# Tuning a minibinder against an isochorismatase-like protein

The target was a bacterial protein containing an isochorismatase-like domain. The site in question was formed by a strand, the loop leading into it and a neighboring helix, with charged side chains around the rim.

Target sequence: MKEILMVIDMENDFLRKGGALYSGDKARQIIPFIKKKIDAQLKKKQPIIFTRDYHNENDKEFQIFPSHCIKETEGSRIIKELTYALQKPNVYLIEKTRFSAFHNTELENLLQSIAKGQDLKFTVLGVCTNICVYFTAEELRNRDYEVTVYENGVASFDEYAHHHVLEQMASVLGIKVIPYE

Starting minibinder, 93 residues long: SMTLKEKIKRLKDNYDELISIIEKLAKEYEDDEVQLALDYIKFYLEMFNLAVFKGKTDDELEVFVETYFQAVDYLVDYAEENFGSAKAFEPLR

The two are predicted to dock like this:
Amino acid sequence: MKEILMVIDMENDFLRKGGALYSGDKARQIIPFIKKKIDAQLKKKQPIIFTRDYHNENDKEFQIFPSHCIKETEGSRIIKELTYALQKPNVYLIEKTRFSAFHNTELENLLQSIAKGQDLKFTVLGVCTNICVYFTAEELRNRDYEVTVYENGVASFDEYAHHHVLEQMASVLGIKVIPYE
Amino acid sequence: SMTLKEKIKRLKDNYDELISIIEKLAKEYEDDEVQLALDYIKFYLEMFNLAVFKGKTDDELEVFVETYFQAVDYLVDYAEENFGSAKAFEPLR
Repeated sequence: MKEILMVIDMENDFLRKGGALYSGDKARQIIPFIKKKIDAQLKKKQPIIFTRDYHNENDKEFQIFPSHCIKETEGSRIIKELTYALQKPNVYLIEKTRFSAFHNTELENLLQSIAKGQDLKFTVLGVCTNICVYFTAEELRNRDYEVTVYENGVASFDEYAHHHVLEQMASVLGIKVIPYE
Repeated sequence: SMTLKEKIKRLKDNYDELISIIEKLAKEYEDDEVQLALDYIKFYLEMFNLAVFKGKTDDELEVFVETYFQAVDYLVDYAEENFGSAKAFEPLR
């Protein structure tokens, strides 16, 4: 069984003060934990999949959501604390234009390539707990993959939704939700 | 250095040969870093080929093409540093 670490949308627009959809100073507290998990995964030589929102300026999503993570802008860059990992082998980057990392991306093909006939299990970290993390985790569970989420490895601008969605992940999706370590 | 159009042509024209070279190198080198890099290179080359088959535009192909060449550059540098020569990997460029 291969263990995959997914790092969802750790981009400047969500996590840098002044970003278009800045998730707040408390959300930045997950960064050291995420770095620790990345470092451990690299030592194991196990796969890491980063995702990033990567929109054209005229993306239809912006009819219902503020503009953010526009291609070739600072807002769509992975935060500087994590860019060291993107230069490592077995670290993949999936660019997406919707909430789920599966929607119109190469993620399905990547998972087949990584698996080589073995079972996969996932640890999912990043932002936002109640949006891209949740929708991607749901699609992983629809494929019967084991999924683990750490309470201190995900964050949202909406603290109430963060806690409620973690409960939904556990009770409805069968995700292993690990409380604060 | 090659333009995007030249890179696309390089990969289109040489797809089968590049896959064959990757598979040969994967059998020849047991080094973990080489294995990881070759898997990565092969994935993006295969996604490039699929995207070409689906009729994707040059702009839509760019991510696969640039990632392929970046990964090859990484592997060449690694081989030079760790084996004293990258000659075996240069055909992937």

On the target, the loop included K88, P89 and N90, the strand V91, Y92, L93 and E95, and the helix E106, N109, L110 and S113. The starting binder could not be placed on the target with confidence. Each step made one mutation in the best design so far, and mutations always refer to the binder. All structures and binding effects here were computed, and however plausible they look, none was measured.

Step 1. V63H, in the binder's third helix, scored far above the start and was kept. The model now settled on a pose in which the histidine rested against target L93 and E95, hydrogen bonding to E95 and to the backbone of L93. A valine side chain cannot form such bonds, so histidine probably supplied an anchor on the strand.

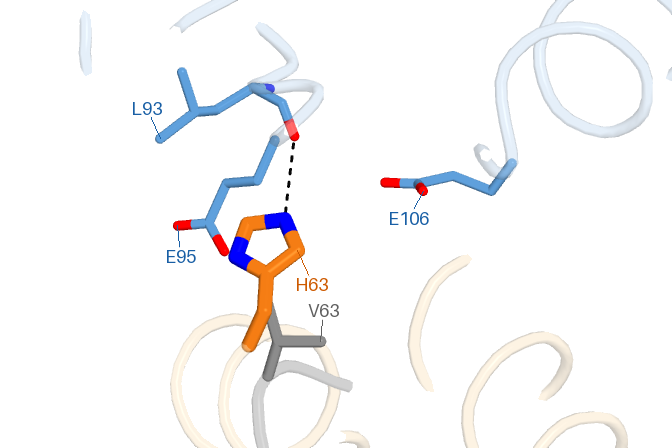
V63H, with the old side chain in gray, the new one in orange and target L93, E95 and E106 in blue. Here and below, any dashes link polar atoms that lie close in one sampled model; the description keeps to bonds found in a majority of the models.

Step 2. Y44R, in the second helix, brought a large predicted loss and was dropped. The tyrosine had lain against target Y92 and hydrogen bonded to the backbone of L93, whereas the arginine variant had no reliable placement. Arginine can also donate hydrogen bonds, which suggests that the aromatic ring was what was missed.

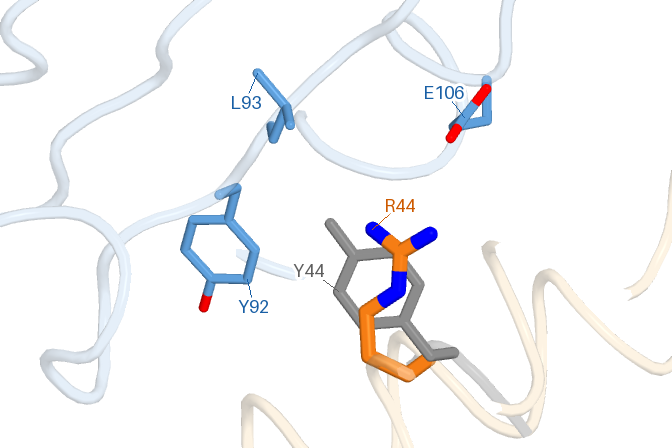
Y44R beside target Y92, L93 and E106.

Step 3. With Y74E, in the third helix, the modelled interface deteriorated sharply. The tyrosine had leaned on target P89, and with glutamate the pose became uncertain. Aromatic rings pair well with proline, and a carboxylate was probably a poor cover for that nonpolar surface. The tyrosine stayed.

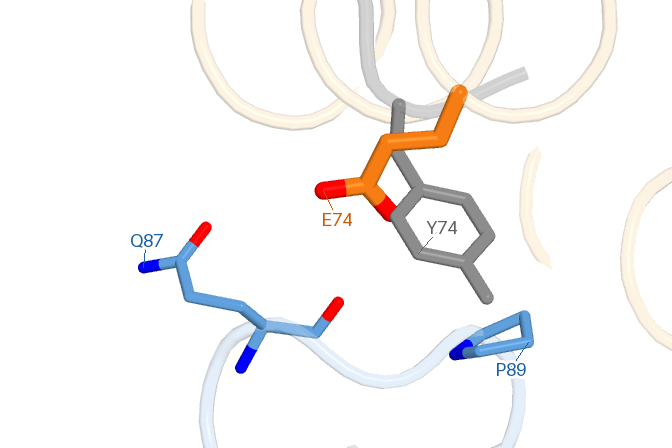
Y74E near target Q87 and P89.

Step 4. M47H, in the second helix, was strongly disfavored by the calculation and set aside. Methionine had stretched along target E106 and N109, but histidine gave no convincing complex. A rigid ring may have fitted less easily than a flexible chain.

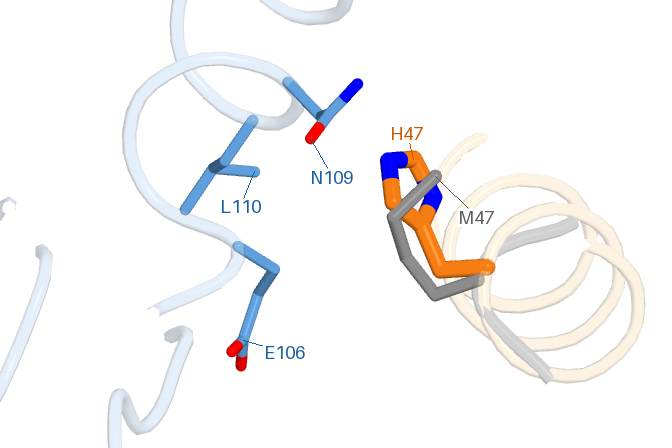
M47H laid onto the earlier design's pose, with target E106, N109 and L110.

Step 5. F53K, in the second helix, produced a predicted gain and was carried forward. Neither side chain made lasting contact with the target, although binder E33 gained a salt bridge to target K45 elsewhere. Lysine generally suits an exposed surface better than phenylalanine does, but no contact at this position explains the result.

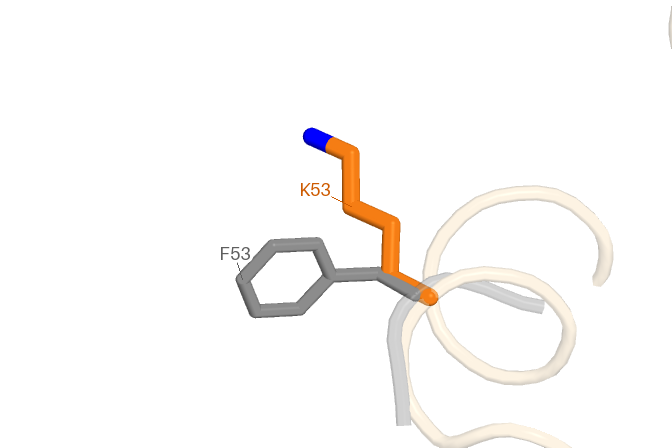
F53K, with no target residue close enough to be drawn.

Step 6. L36Y, in the second helix, scored far below the best design so far and was discarded. Leucine had nestled against target K45 and P89. With tyrosine the model no longer found a dependable arrangement, perhaps because the ring was too bulky for that spot.

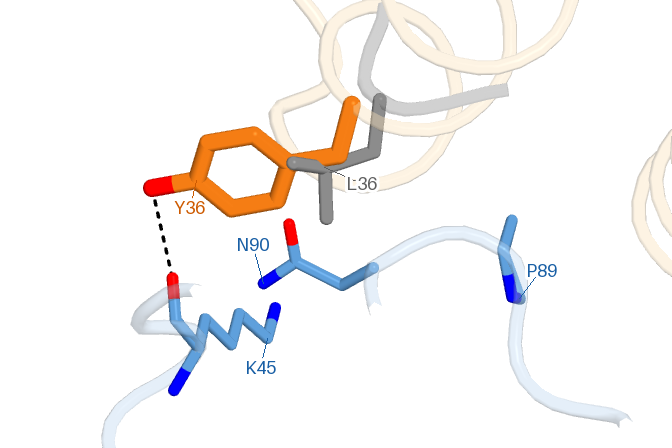
L36Y next to target K45, P89 and N90.

Step 7. M47L made the modelled interaction much weaker, so methionine remained. The packing against target E106 and N109 gave way to an uncertain pose. Leucine is similarly hydrophobic but branched, so shape may have mattered more than greasiness in this version of the binder.

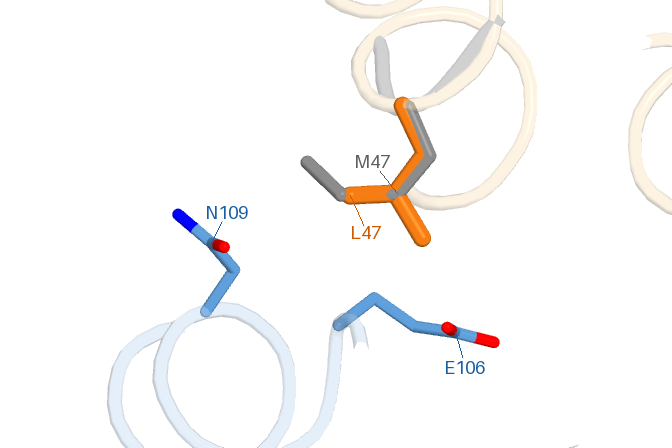
M47L superimposed on the earlier design's pose, with target E106 and N109.

Step 8. F43L, in the second helix, led to a large predicted loss and was not kept. Phenylalanine had spanned the site, touching Y92 on the target's strand and E106, N109, L110 and S113 on its helix. The leucine variant could not be placed reliably, possibly because the smaller side chain did not bridge the two.

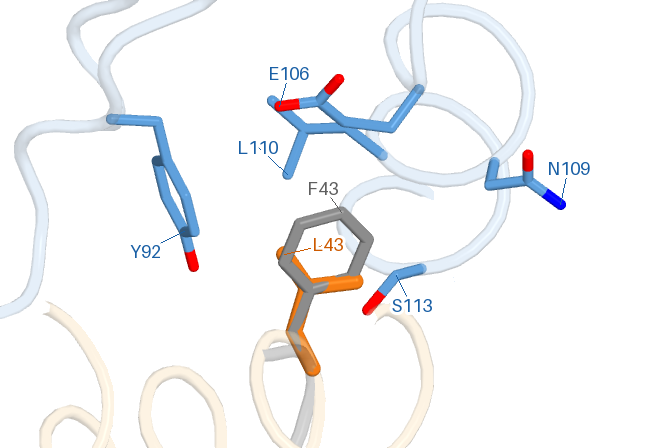
F43L laid onto the earlier design's pose, among target Y92, E106, N109, L110 and S113.

Step 9. With Y40K, in the second helix, the modelled interface improved greatly, and this became the best design so far. Tyrosine had contacted target P89, V91 and Y92 and hydrogen bonded to the V91 backbone. Lysine preserved that bond and the packing against P89 and Y92, while adding a hydrogen bond to the backbone of target K88. Binder E33 also came to rest on P89. Lysine probably suited this loop because its carbon chain could lie along the rings while its amino group reached backbone carbonyls.

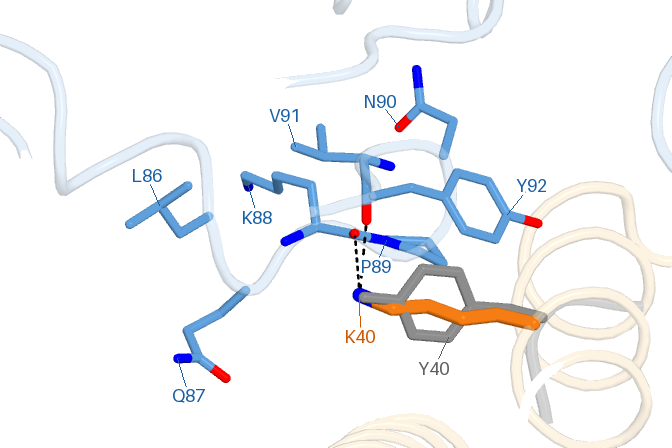
Y40K alongside the target stretch from L86 to Y92.

Step 10. L36M scored level with the best design so far, and leucine was retained. Both side chains touched target K45, P89 and N90, while the salt bridge to K45 passed from binder E33 to D32. A flexible aliphatic chain apparently fitted where tyrosine had not in the earlier design.

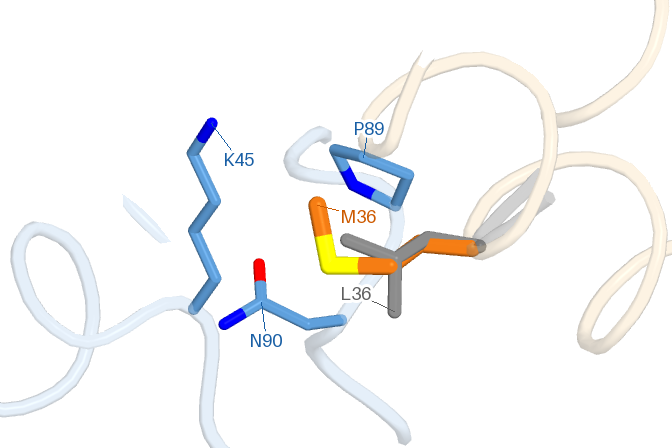
L36M with target K45, P89 and N90.

Step 11. M47T left the predicted interaction essentially unchanged and was not adopted. Threonine only grazed target E106 and lacked methionine's contact with N109, and binder F43 lost touch with target Y92. This tolerance contrasts with steps 4 and 7. The binder had since acquired F53K and Y40K, which may have made it less dependent on position 47, but histidine and leucine were not retested.

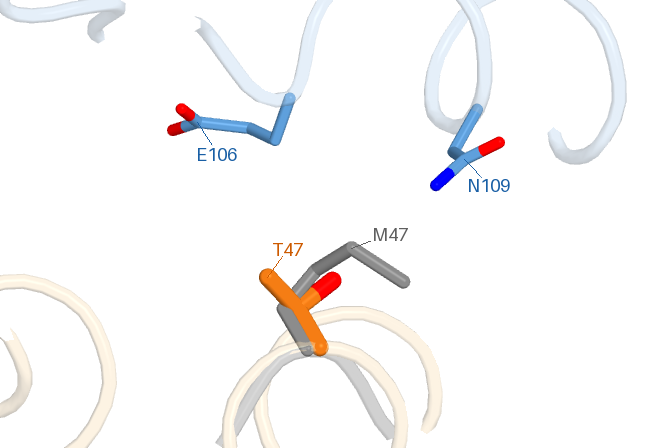
M47T facing target E106 and N109.

Step 12. M47R was neither favored nor disfavored by the calculation, so methionine stayed. Arginine formed a salt bridge with target E106 and still lay against N109. Binder D32 and Y74 picked up contacts with target K45 and K88, respectively, while binder F43 lost those with Y92 and E106. The new charge pair may have been offset by that lost packing.

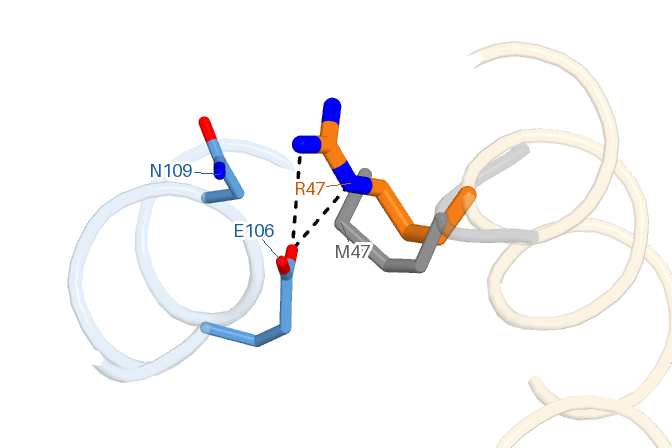
M47R beside target E106 and N109.

Step 13. F43Y gave no clear predicted gain or loss and was passed over. Of phenylalanine's target partners, tyrosine kept only Y92 and L110. Elsewhere, binder D32 met target K45, and binder K40 added a hydrogen bond to the backbone of target L86. An aromatic ring linking strand and helix seems to have been enough.

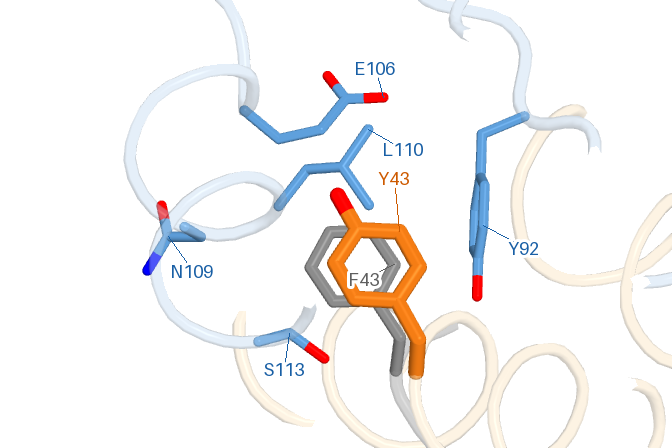
F43Y among target Y92, E106, N109, L110 and S113.

Step 14. F43K made the modelled interaction weaker and was rejected. Lysine touched target Y92, L110, S113 and I114 and hydrogen bonded to S113, but gave up E106 and N109 and sat close to the positive K116. Binder M47 shifted from target N109 to L110, and binder D32 and K40 made the same new contacts as in step 13. Charge repulsion and the missing ring plausibly outweighed the additions.

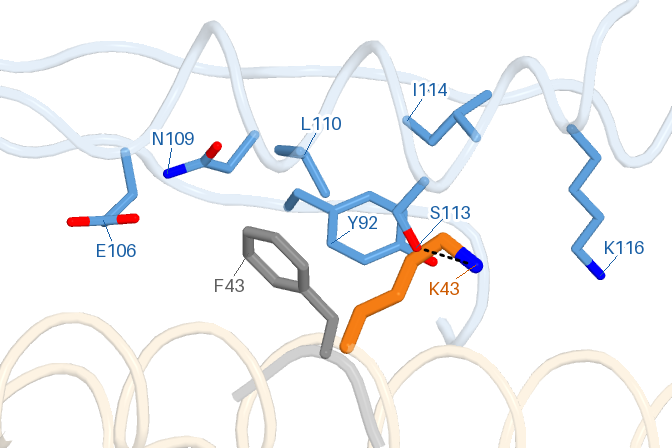
F43K with target Y92, L110, S113, I114, K116 and their neighbors.

Step 15. M47S scored about the same as the best design so far and was not carried forward. Serine merely brushed target E106, where methionine had covered E106 and N109. Binder K40 gained a hydrogen bond to the target's L86 backbone, and binder F43 lost contact with target S113. As with threonine, a long side chain appeared dispensable in this background.

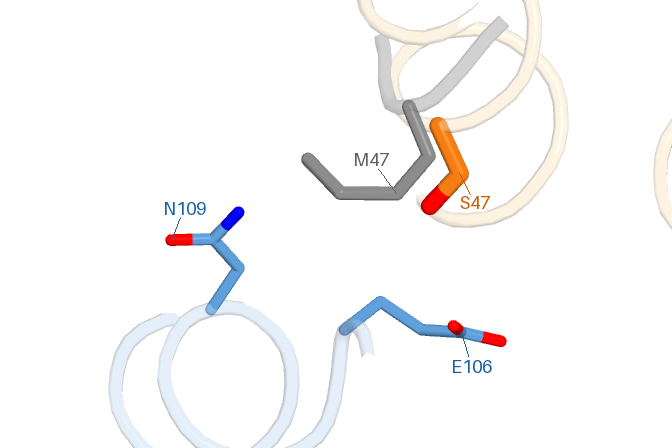
M47S near target E106 and N109.

Step 16. K87D, in the binder's fourth helix, made no appreciable difference to the modelled interface, and lysine stayed. Neither residue engaged the target consistently, which probably explains why even a charge reversal mattered so little.

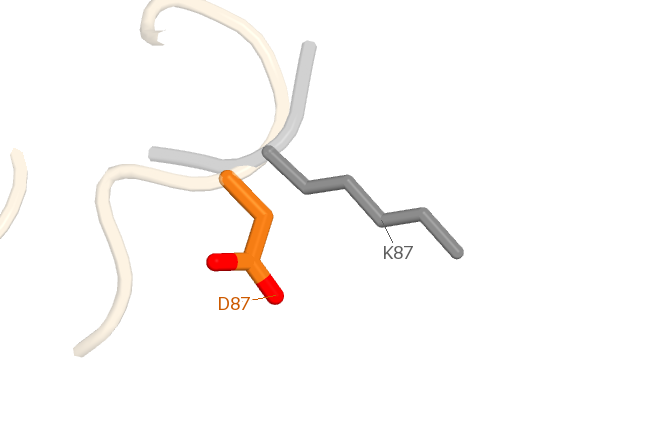
K87D, with no target residue near enough to appear.

Step 17. With L50M, in the second helix, the modelled interaction held steady, and the mutation was left out. Leucine had no persistent target contact, and methionine only just reached target N109, presumably too lightly to help.

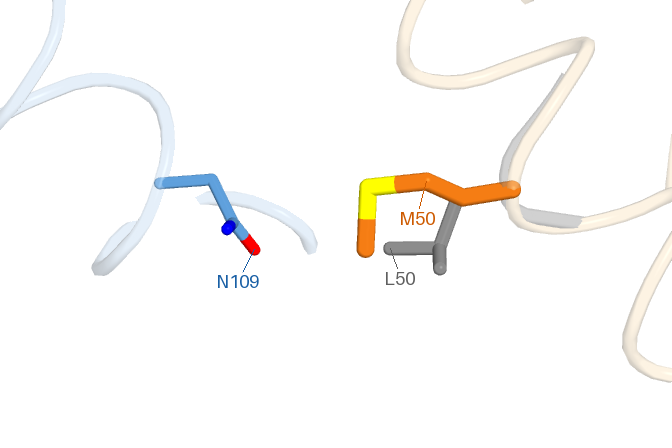
L50M with target N109.

The best design overall was that of step 9, V63H+F53K+Y40K. It scored far above the start and had a confidently predicted interface.

Final sequence: SMTLKEKIKRLKDNYDELISIIEKLAKEYEDDEVQLALDKIKFYLEMFNLAVKKGKTDDELEHFVETYFQAVDYLVDYAEENFGSAKAFEPLR

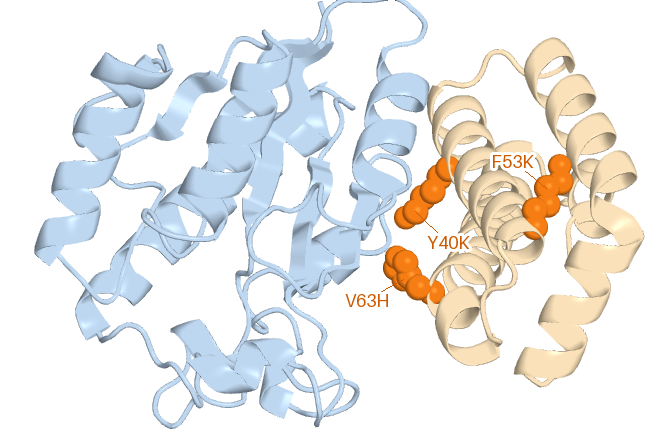
The final complex, with the target in pale blue, the binder in pale orange and the side chains of V63H+F53K+Y40K as orange spheres.

The predictions favor a binder that hydrogen bonds to the target's exposed backbone from its second and third helices. The large gains came from binder H63, reaching target L93, and binder K40, reaching target K88 and V91. Around these they favor aromatic rings: phenylalanine or tyrosine at 43 between target Y92 and L110, tyrosine at 44 against Y92, and tyrosine at 74 against P89. Position 36 suited leucine or methionine. At the rim, acidic binder residues E33 and D39 paired with target K45 and K116, though neither was tested by mutation. Away from the interface, lysine was favored over phenylalanine at 53.

The calculations argue against a bulky ring at binder position 36, leucine or lysine at 43, arginine at 44 and glutamate at 74. Position 47 accepted methionine, threonine, serine or arginine once K40 and K53 were present, but histidine and leucine caused large predicted losses in earlier designs and are best treated with caution.